The target is a permuted papain-like amidase of the YaeF/Yiix C92 family, from Bacillales.

Target sequence: MRKNLTQKTTRDRYIYVLLSDTGTLFSKLIKGFTAAPYNHASLVLDADMNEIYSFGRKQANNPLDAGFVREDVYEGTYSHFPNTRCLLLRYEVTPEERKALKAVIGRFDCNKEHYSYNLVGLVGVLLNRDLKIKNSYFCSQFVAEALREGGINVWDRPSSLVTPNDFLKNNKFKAVYEGYLYDYPKLDASRIHYANRYQTRTEALNVN

Starting minibinder sequence: MTKKEKLDKGIEILKENAKPVQGISPEEFDEIIDELKEDHSEDRLLRALAFYIVAFGTEEDQEIYKDDAN

Here is the predicted structure of the unmutated complex.
């Protein structure tokens, strides 16, 4: 009884931002251009990574098929990138902030067919130019906007000028895990696709 | 390819995707590009486009622009 209440209370105190890098060739080029270790940002509502939301690829093999997506580390796009490295950031929220944020996510999900990936805005943010396109978001723009609409005001600038690296540099977010995504201890190991477990371990040894 | 040719091609690649993906008309797109050119050097714009193309372009286009993204 008390253990369940404590777990519920702890679960309700935090939301997370997942910064990730799939380790592909162009991810290495992006890191060279931006001097930033991560190229993707996702909003995560739970420490077990079961509720992950972003704007990104809907399929691993078609980067232009992109929009609002609930990401799934076991069966979704991440499962095609076994060497994904990540940083999980934690932010303490009030019950009111958590409820508002969940309502914001619900609105994006209910209207997901009306949203698109903000390709032009991505070029804009690299030039420090605010290119707001109606119903269009890139990954970190979405996370920043969802936080703002949920009453969590981290920056004074528009969400369209927020990069994944801005979360890394912000001291309101506390790092709680950094490493390979598929080594994250709170993942359900029985659900990790065999290829991701094998490829992750093989490549980790080769890096040594 | 010359730098100018890469810049023009990169703009067209983004333009061709902006309408089907985001609903941006060719006229709106050209206005956005003109504003970016007023505020930024062609070198900066080419680097941003190369970064976009390496992330979202075809394999052929990624190969053309890979050295311009760094």

All structures and binding outcomes described here are computed predictions, not laboratory measurements.

How would you characterise the predicted binding outcome of Gln22Arg + Ile24Ala?

Predicted binding is greatly impaired, so the starting design remains the running best. The binder's Gln22 hydrogen-bonds to target Asn118 and Ser136 and to the backbone of Leu119 and Val120, while its Ile24 rests against target Val120 and Ile133. The variant cannot be placed reliably on the target. Disrupted hydrogen bonding and lost nonpolar bulk could both contribute.

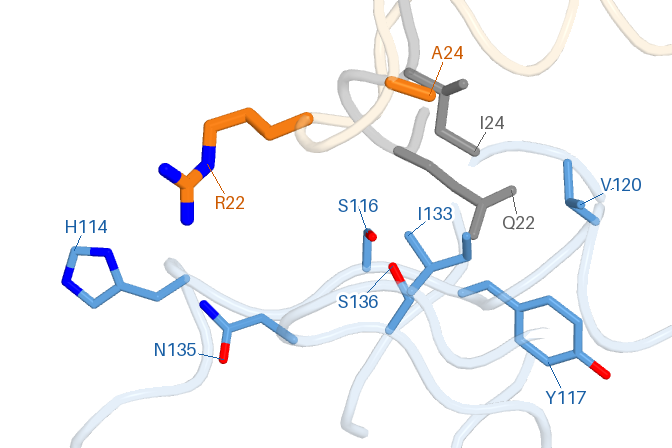
Gln22Arg + Ile24Ala is laid onto the earlier design's pose, with old side chains in gray, new ones in orange and target residues, including Val120, Ile133 and Ser136, in blue. In every panel, a dashed line is a polar contact in that particular model; a bond that most other predictions lack is treated as absent in the text.

If we swap in Arg44Lys, is the binder expected to hold onto the target any differently?

Not really; the predicted hold is about the same, and the replacement is not kept. Arg44, in the binder's third helix, only grazes target Leu126 and Leu127, and lysine grazes just Leu127. Contacts appear elsewhere, including binder Val21 with target Leu64 and binder Ala55 with target Phe26, without a net benefit. Either long, positive side chain seems to suit this peripheral spot.

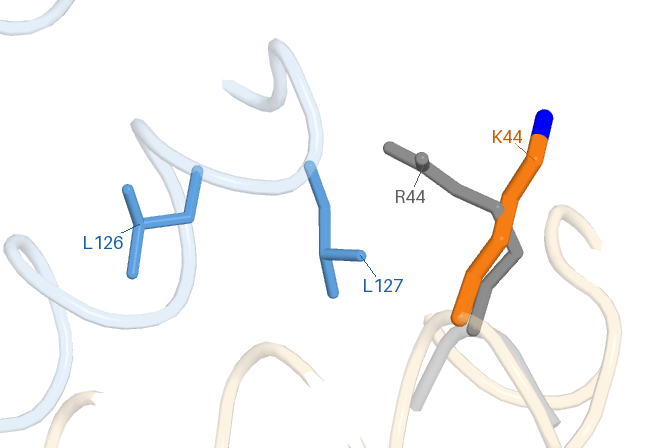
Arg44Lys is shown beside target Leu126 and Leu127.

Does Leu14Tyr + Glu35Gln strengthen or weaken the modelled complex?

It weakens the modelled complex severely, and the running best stands. Leu14, in the binder's first helix, nestles against target Leu119, Val120 and Val123, and Glu35, in its second, forms a salt bridge with target Arg129. No dependable bound arrangement emerges for the variant. Tyrosine may be too large and polar for that nonpolar patch, but its effect cannot be separated from the lost charge.

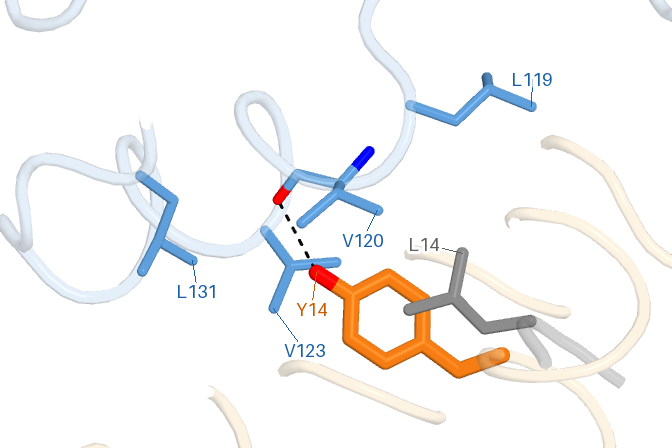
Leu14Tyr is shown with target Leu119, Val120, Val123 and Leu131.

Evaluate Asn17Ala + Ala48Leu: is it predicted to be a better binder, a worse binder, or equivalent?

It is predicted to be a far worse binder, and neither replacement is retained. Binder Asn17 lies against target Leu64, and binder Ala48 sits close to target Leu126 and Leu127. The variant has no trustworthy placement from which to read new contacts. Leucine might crowd a space that suits alanine, although shortening residue 17 could also matter.

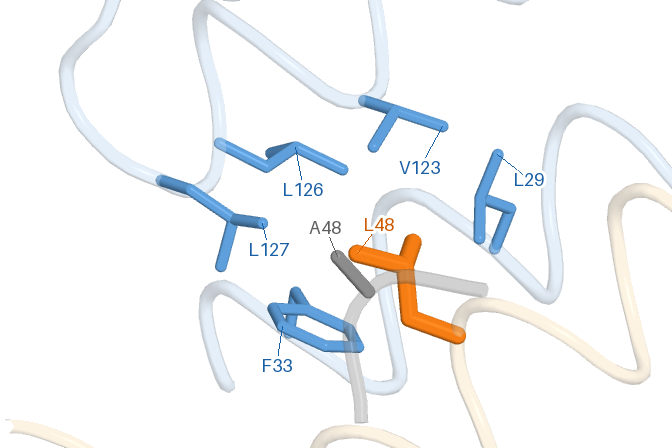
Ala48Leu is shown with target Leu29, Phe33, Val123, Leu126 and Leu127.

Which direction does predicted binding move with His40Val?

It moves sharply upward, and this variant becomes the running best. His40, in the loop after the binder's second helix, touches target Leu127 and hydrogen-bonds to its backbone. Valine keeps the packing but gives up the hydrogen bond, and the salt bridge from binder Glu35 to target Arg129 also disappears. These losses do not explain the gain, though a compact nonpolar side chain may be a better neighbour for leucine.

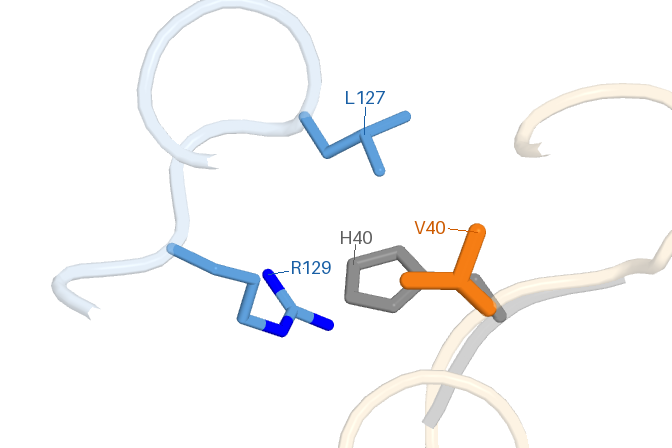
His40Val is shown beside target Leu127 and Arg129.

Is predicted binding to the target diminished in the Gln22Arg + Phe51Arg variant?

Yes, it is greatly diminished, so the running best still carries only His40Val. At binder position 22, glutamine's network gives way to a backbone hydrogen bond with target Ser116. Binder Phe51 lies against target Ile30, Phe33 and Leu126, whereas arginine keeps only Phe33. The binder shifts, and its Ile24 and Ile32 lose contact with target Val120. Arginine plausibly fits poorly at both sites, but the blame cannot be divided.

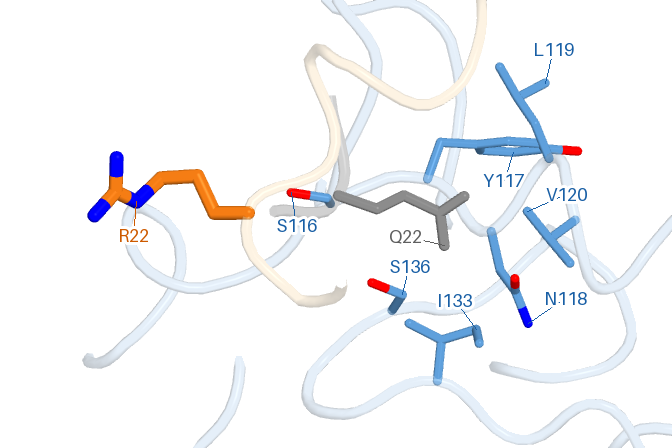
Gln22Arg is shown with target residues including Ser116, Asn118, Val120 and Ser136.

How would you characterise the computed binding outcome of Val40Tyr + Phe51Glu?

Computed binding is impaired, and the variant is set aside. Binder Tyr40 touches target Leu127 as valine does, but binder Glu51 abandons target Ile30 and Phe33 and only brushes Leu126. Among other changes, binder Glu35 regains its salt bridge with target Arg129, while binder Leu14 loses target Val120. A carboxylate facing a nonpolar surface is a likely cost, although the tyrosine may share responsibility.

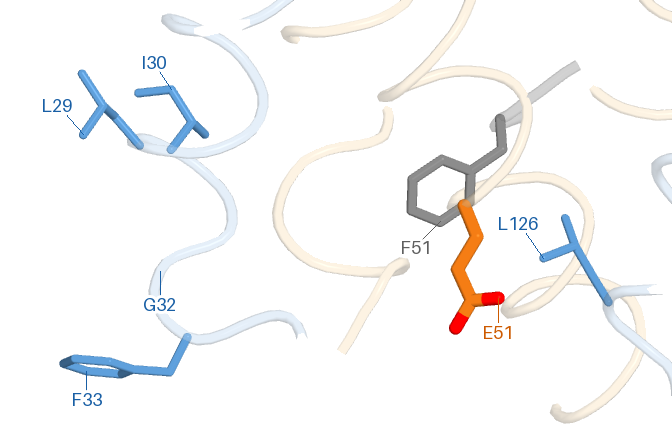
Phe51Glu is shown with target residues including Ile30, Phe33 and Leu126.

If we swap in Val40Glu + Ala55Trp, is the binder expected to hold onto the target any differently?

Yes, it is expected to lose much of its hold, and the running best is unchanged. Binder Glu40 keeps the contact with target Leu127 and adds a salt bridge to Arg129. Where binder Ala55 scarcely reaches target Arg57, tryptophan makes a backbone hydrogen bond to it and leans on Phe26. Binder Gln22 stops packing against target Val120, but the contacts mostly suggest gains and do not readily explain so large a decline.

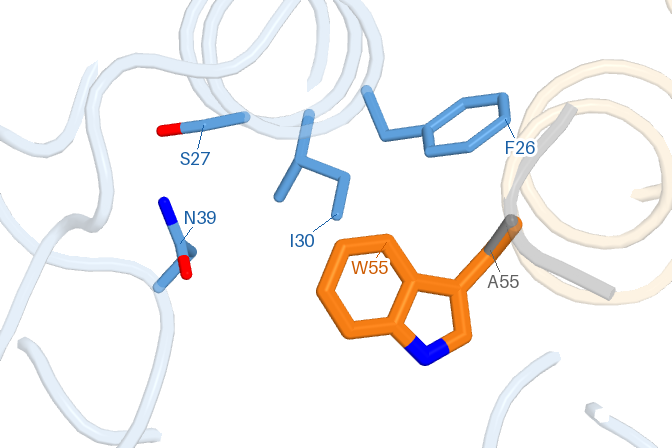
Ala55Trp is shown with target Phe26, Ser27, Ile30 and Asn39.

Does Tyr52Phe strengthen or weaken the modelled complex?

It greatly weakens the modelled complex, so Tyr52 stays. Both rings reach from the binder's third helix to target Leu119 and Val123, and the contacts offer no explanation. Since only a hydroxyl is removed, that group may support the binder's own structure or suit a partly exposed position.

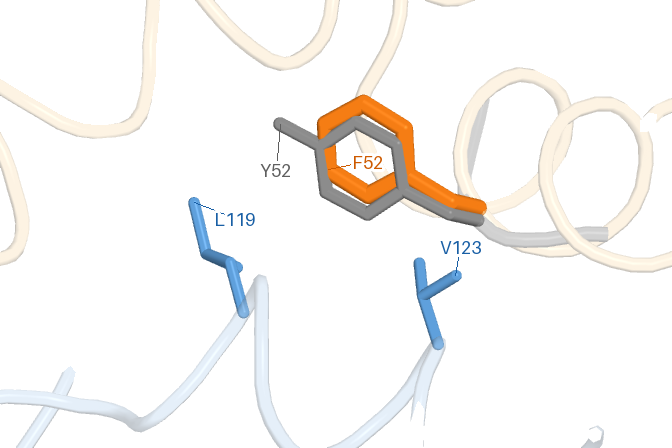
Tyr52Phe is shown beside target Leu119 and Val123.

Evaluate Leu14Ile + Gln22Tyr: is it predicted to be a better binder, a worse binder, or equivalent?

The prediction is a far worse binder, and both replacements are dropped. In the running best, binder Leu14 and Gln22 converge on target Leu119 and Val120, but the variant finds no convincing position on the target. Isoleucine branches closer to the backbone than leucine, and tyrosine cannot reproduce glutamine's amide geometry, so either could disturb this shared site.

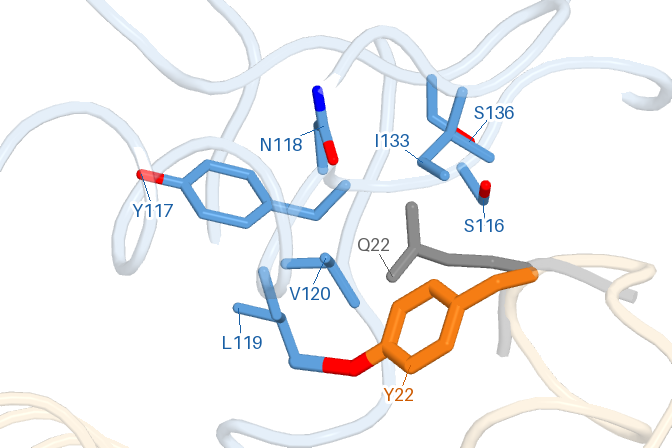
Gln22Tyr is shown with target residues including Asn118, Leu119, Val120 and Ser136.

Which direction does predicted binding move with Ile24Leu?

It moves downward, and the running best keeps Ile24. From the loop after the binder's first helix, isoleucine reaches target Val120 and Ile133, whereas leucine reaches only Val120. Farther away, binder Val54 parts from target Phe26. Because these side chains are isomers of similar hydrophobicity, the result suggests that shape matters here.

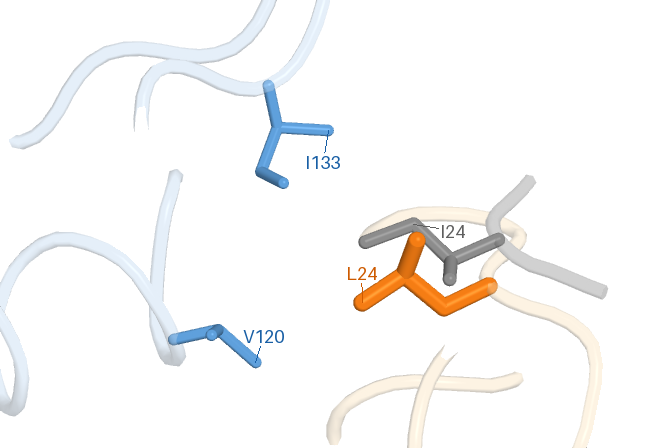
Ile24Leu is shown beside target Val120 and Ile133.

Is predicted binding to the target diminished in the Phe51Leu variant?

No, it is about the same, and Phe51 remains in the running best. The binder's leucine retains target Leu126 but no longer reaches Ile30 or Phe33, so the aromatic ring appears dispensable. Nonpolar character may matter more, which would fit the poorer arginine and glutamate variants, though each of those carries another replacement too.

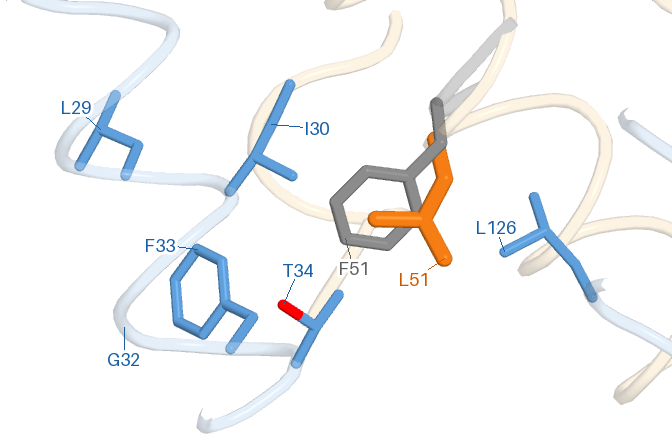
Phe51Leu is shown with target residues including Ile30, Phe33, Thr34 and Leu126.

How would you characterise the predicted binding outcome of Leu36Ala + Val40Ala?

Predicted binding is badly impaired, and the pair is not carried forward. Binder Leu36 fits against target Leu127, Arg129 and Leu131, while alanine merely skims Leu127 and Arg129. Binder Ala40 still meets target Leu127, but binder Ile32 loses target Val120 and binder Val54 loses target Phe26. The contacts point toward missing bulk at position 36, without isolating it as the cause.

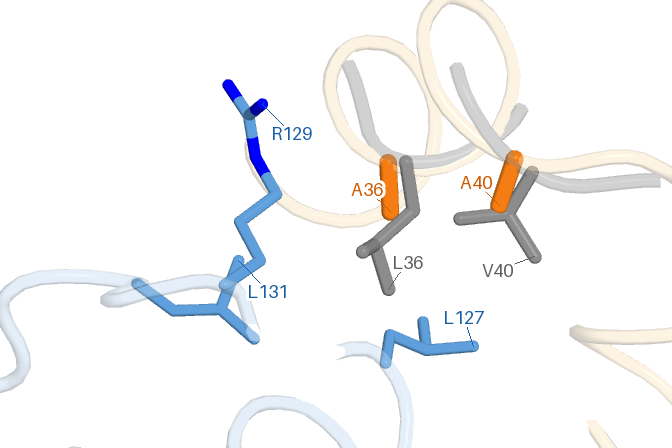
Leu36Ala + Val40Ala is shown with target Leu127, Arg129 and Leu131.

If we swap in Ile53Val, is the binder expected to hold onto the target any differently?

Yes, it is expected to hold on better, and Ile53Val joins His40Val in the running best. Neither side chain at this position in the binder's third helix touches the target consistently, so direct contacts do not account for the gain. The smaller residue might help the helix settle, indirectly benefiting binder Tyr52 and Phe56.

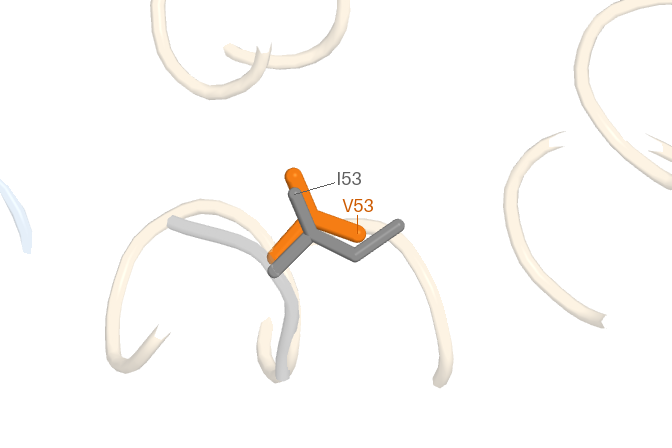
Ile53Val is shown with no target residue near enough to be drawn.

Does Gln22Val strengthen or weaken the modelled complex?

It weakens the modelled complex drastically, and Gln22 is retained. Valine's side chain cannot make glutamine's hydrogen bonds to target Asn118, Ser136 and the backbone of Leu119 and Val120, and no reliable bound structure results. This lone replacement isolates binder position 22, suggesting that losing glutamine also contributes to the poor showing of the variants with arginine or tyrosine there.

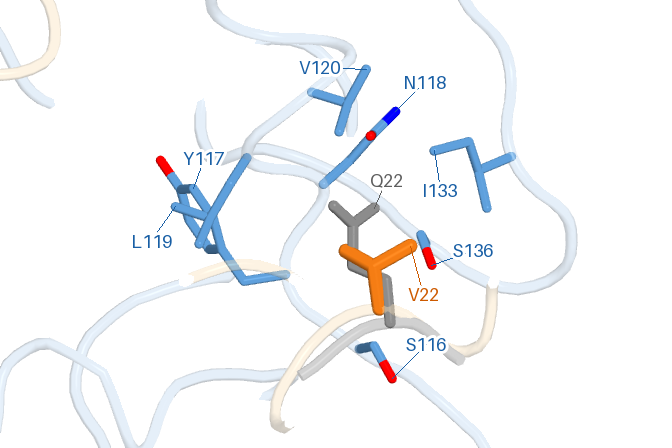
Gln22Val is shown with target residues including Tyr117, Asn118, Leu119, Val120 and Ser136.

Evaluate Pro20Lys + Asp68Tyr: is it predicted to be a better binder, a worse binder, or equivalent?

It is predicted to be a better binder, and both replacements enter the running best. Binder position 20 makes no lasting target contact before or after. In the binder's fourth helix, Asp68 likewise has none, while tyrosine lightly brushes target Phe33. Removing proline may steady the first helix, and tyrosine may suit the nearby nonpolar surface, but neither can be credited alone.

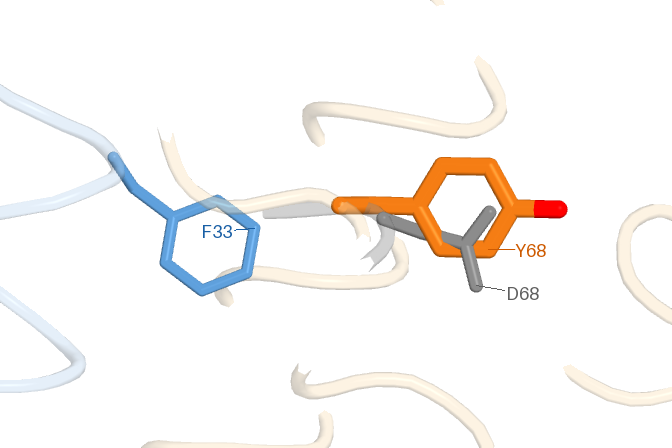
Asp68Tyr is shown near target Phe33.

The best design overall carries Pro20Lys + His40Val + Ile53Val + Asp68Tyr. It has a confidently modelled interface and is predicted to bind far better than the starting design.

Final sequence: MTKKEKLDKGIEILKENAKKVQGISPEEFDEIIDELKEDVSEDRLLRALAFYVVAFGTEEDQEIYKDYAN

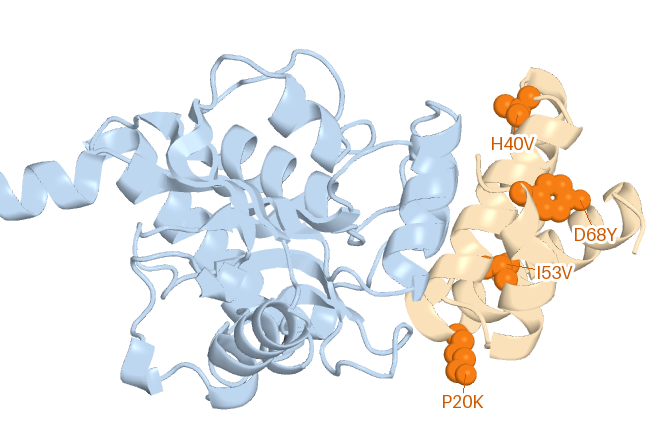
The whole final complex is shown with the target in pale blue, the binder in pale orange and the side chains that differ from the start as orange spheres.

The predictions favor a binder that combines a precise polar anchor with broad nonpolar packing. The anchor is binder Gln22, whose amide bonds to target Asn118, Ser136 and the backbone of Leu119 and Val120. Around it, binder Leu14, Ile24, Phe29, Tyr52 and Phe56 cover the target surface that includes Leu119, Val120 and Val123. Isoleucine is preferred to leucine at binder position 24, and tyrosine to phenylalanine at 52.

Near target Leu126, Leu127 and Leu131, the favored binder keeps a full-sized Leu36 and a small Ala48, though the evidence comes from paired replacements, and its Asp39 pairs with target Arg129. Binder position 51 accepts phenylalanine or leucine. Valine is favored at binder positions 40 and 53, as is Lys20 together with Tyr68, although none is a main contact in the final model.

The predictions argue against replacing the binder's Gln22 and, more tentatively, against shrinking Leu36, enlarging Leu14 or Ala48, or placing a charge at position 40 or 51. They favor side chains that match the local shape and chemistry over those that merely add contacts.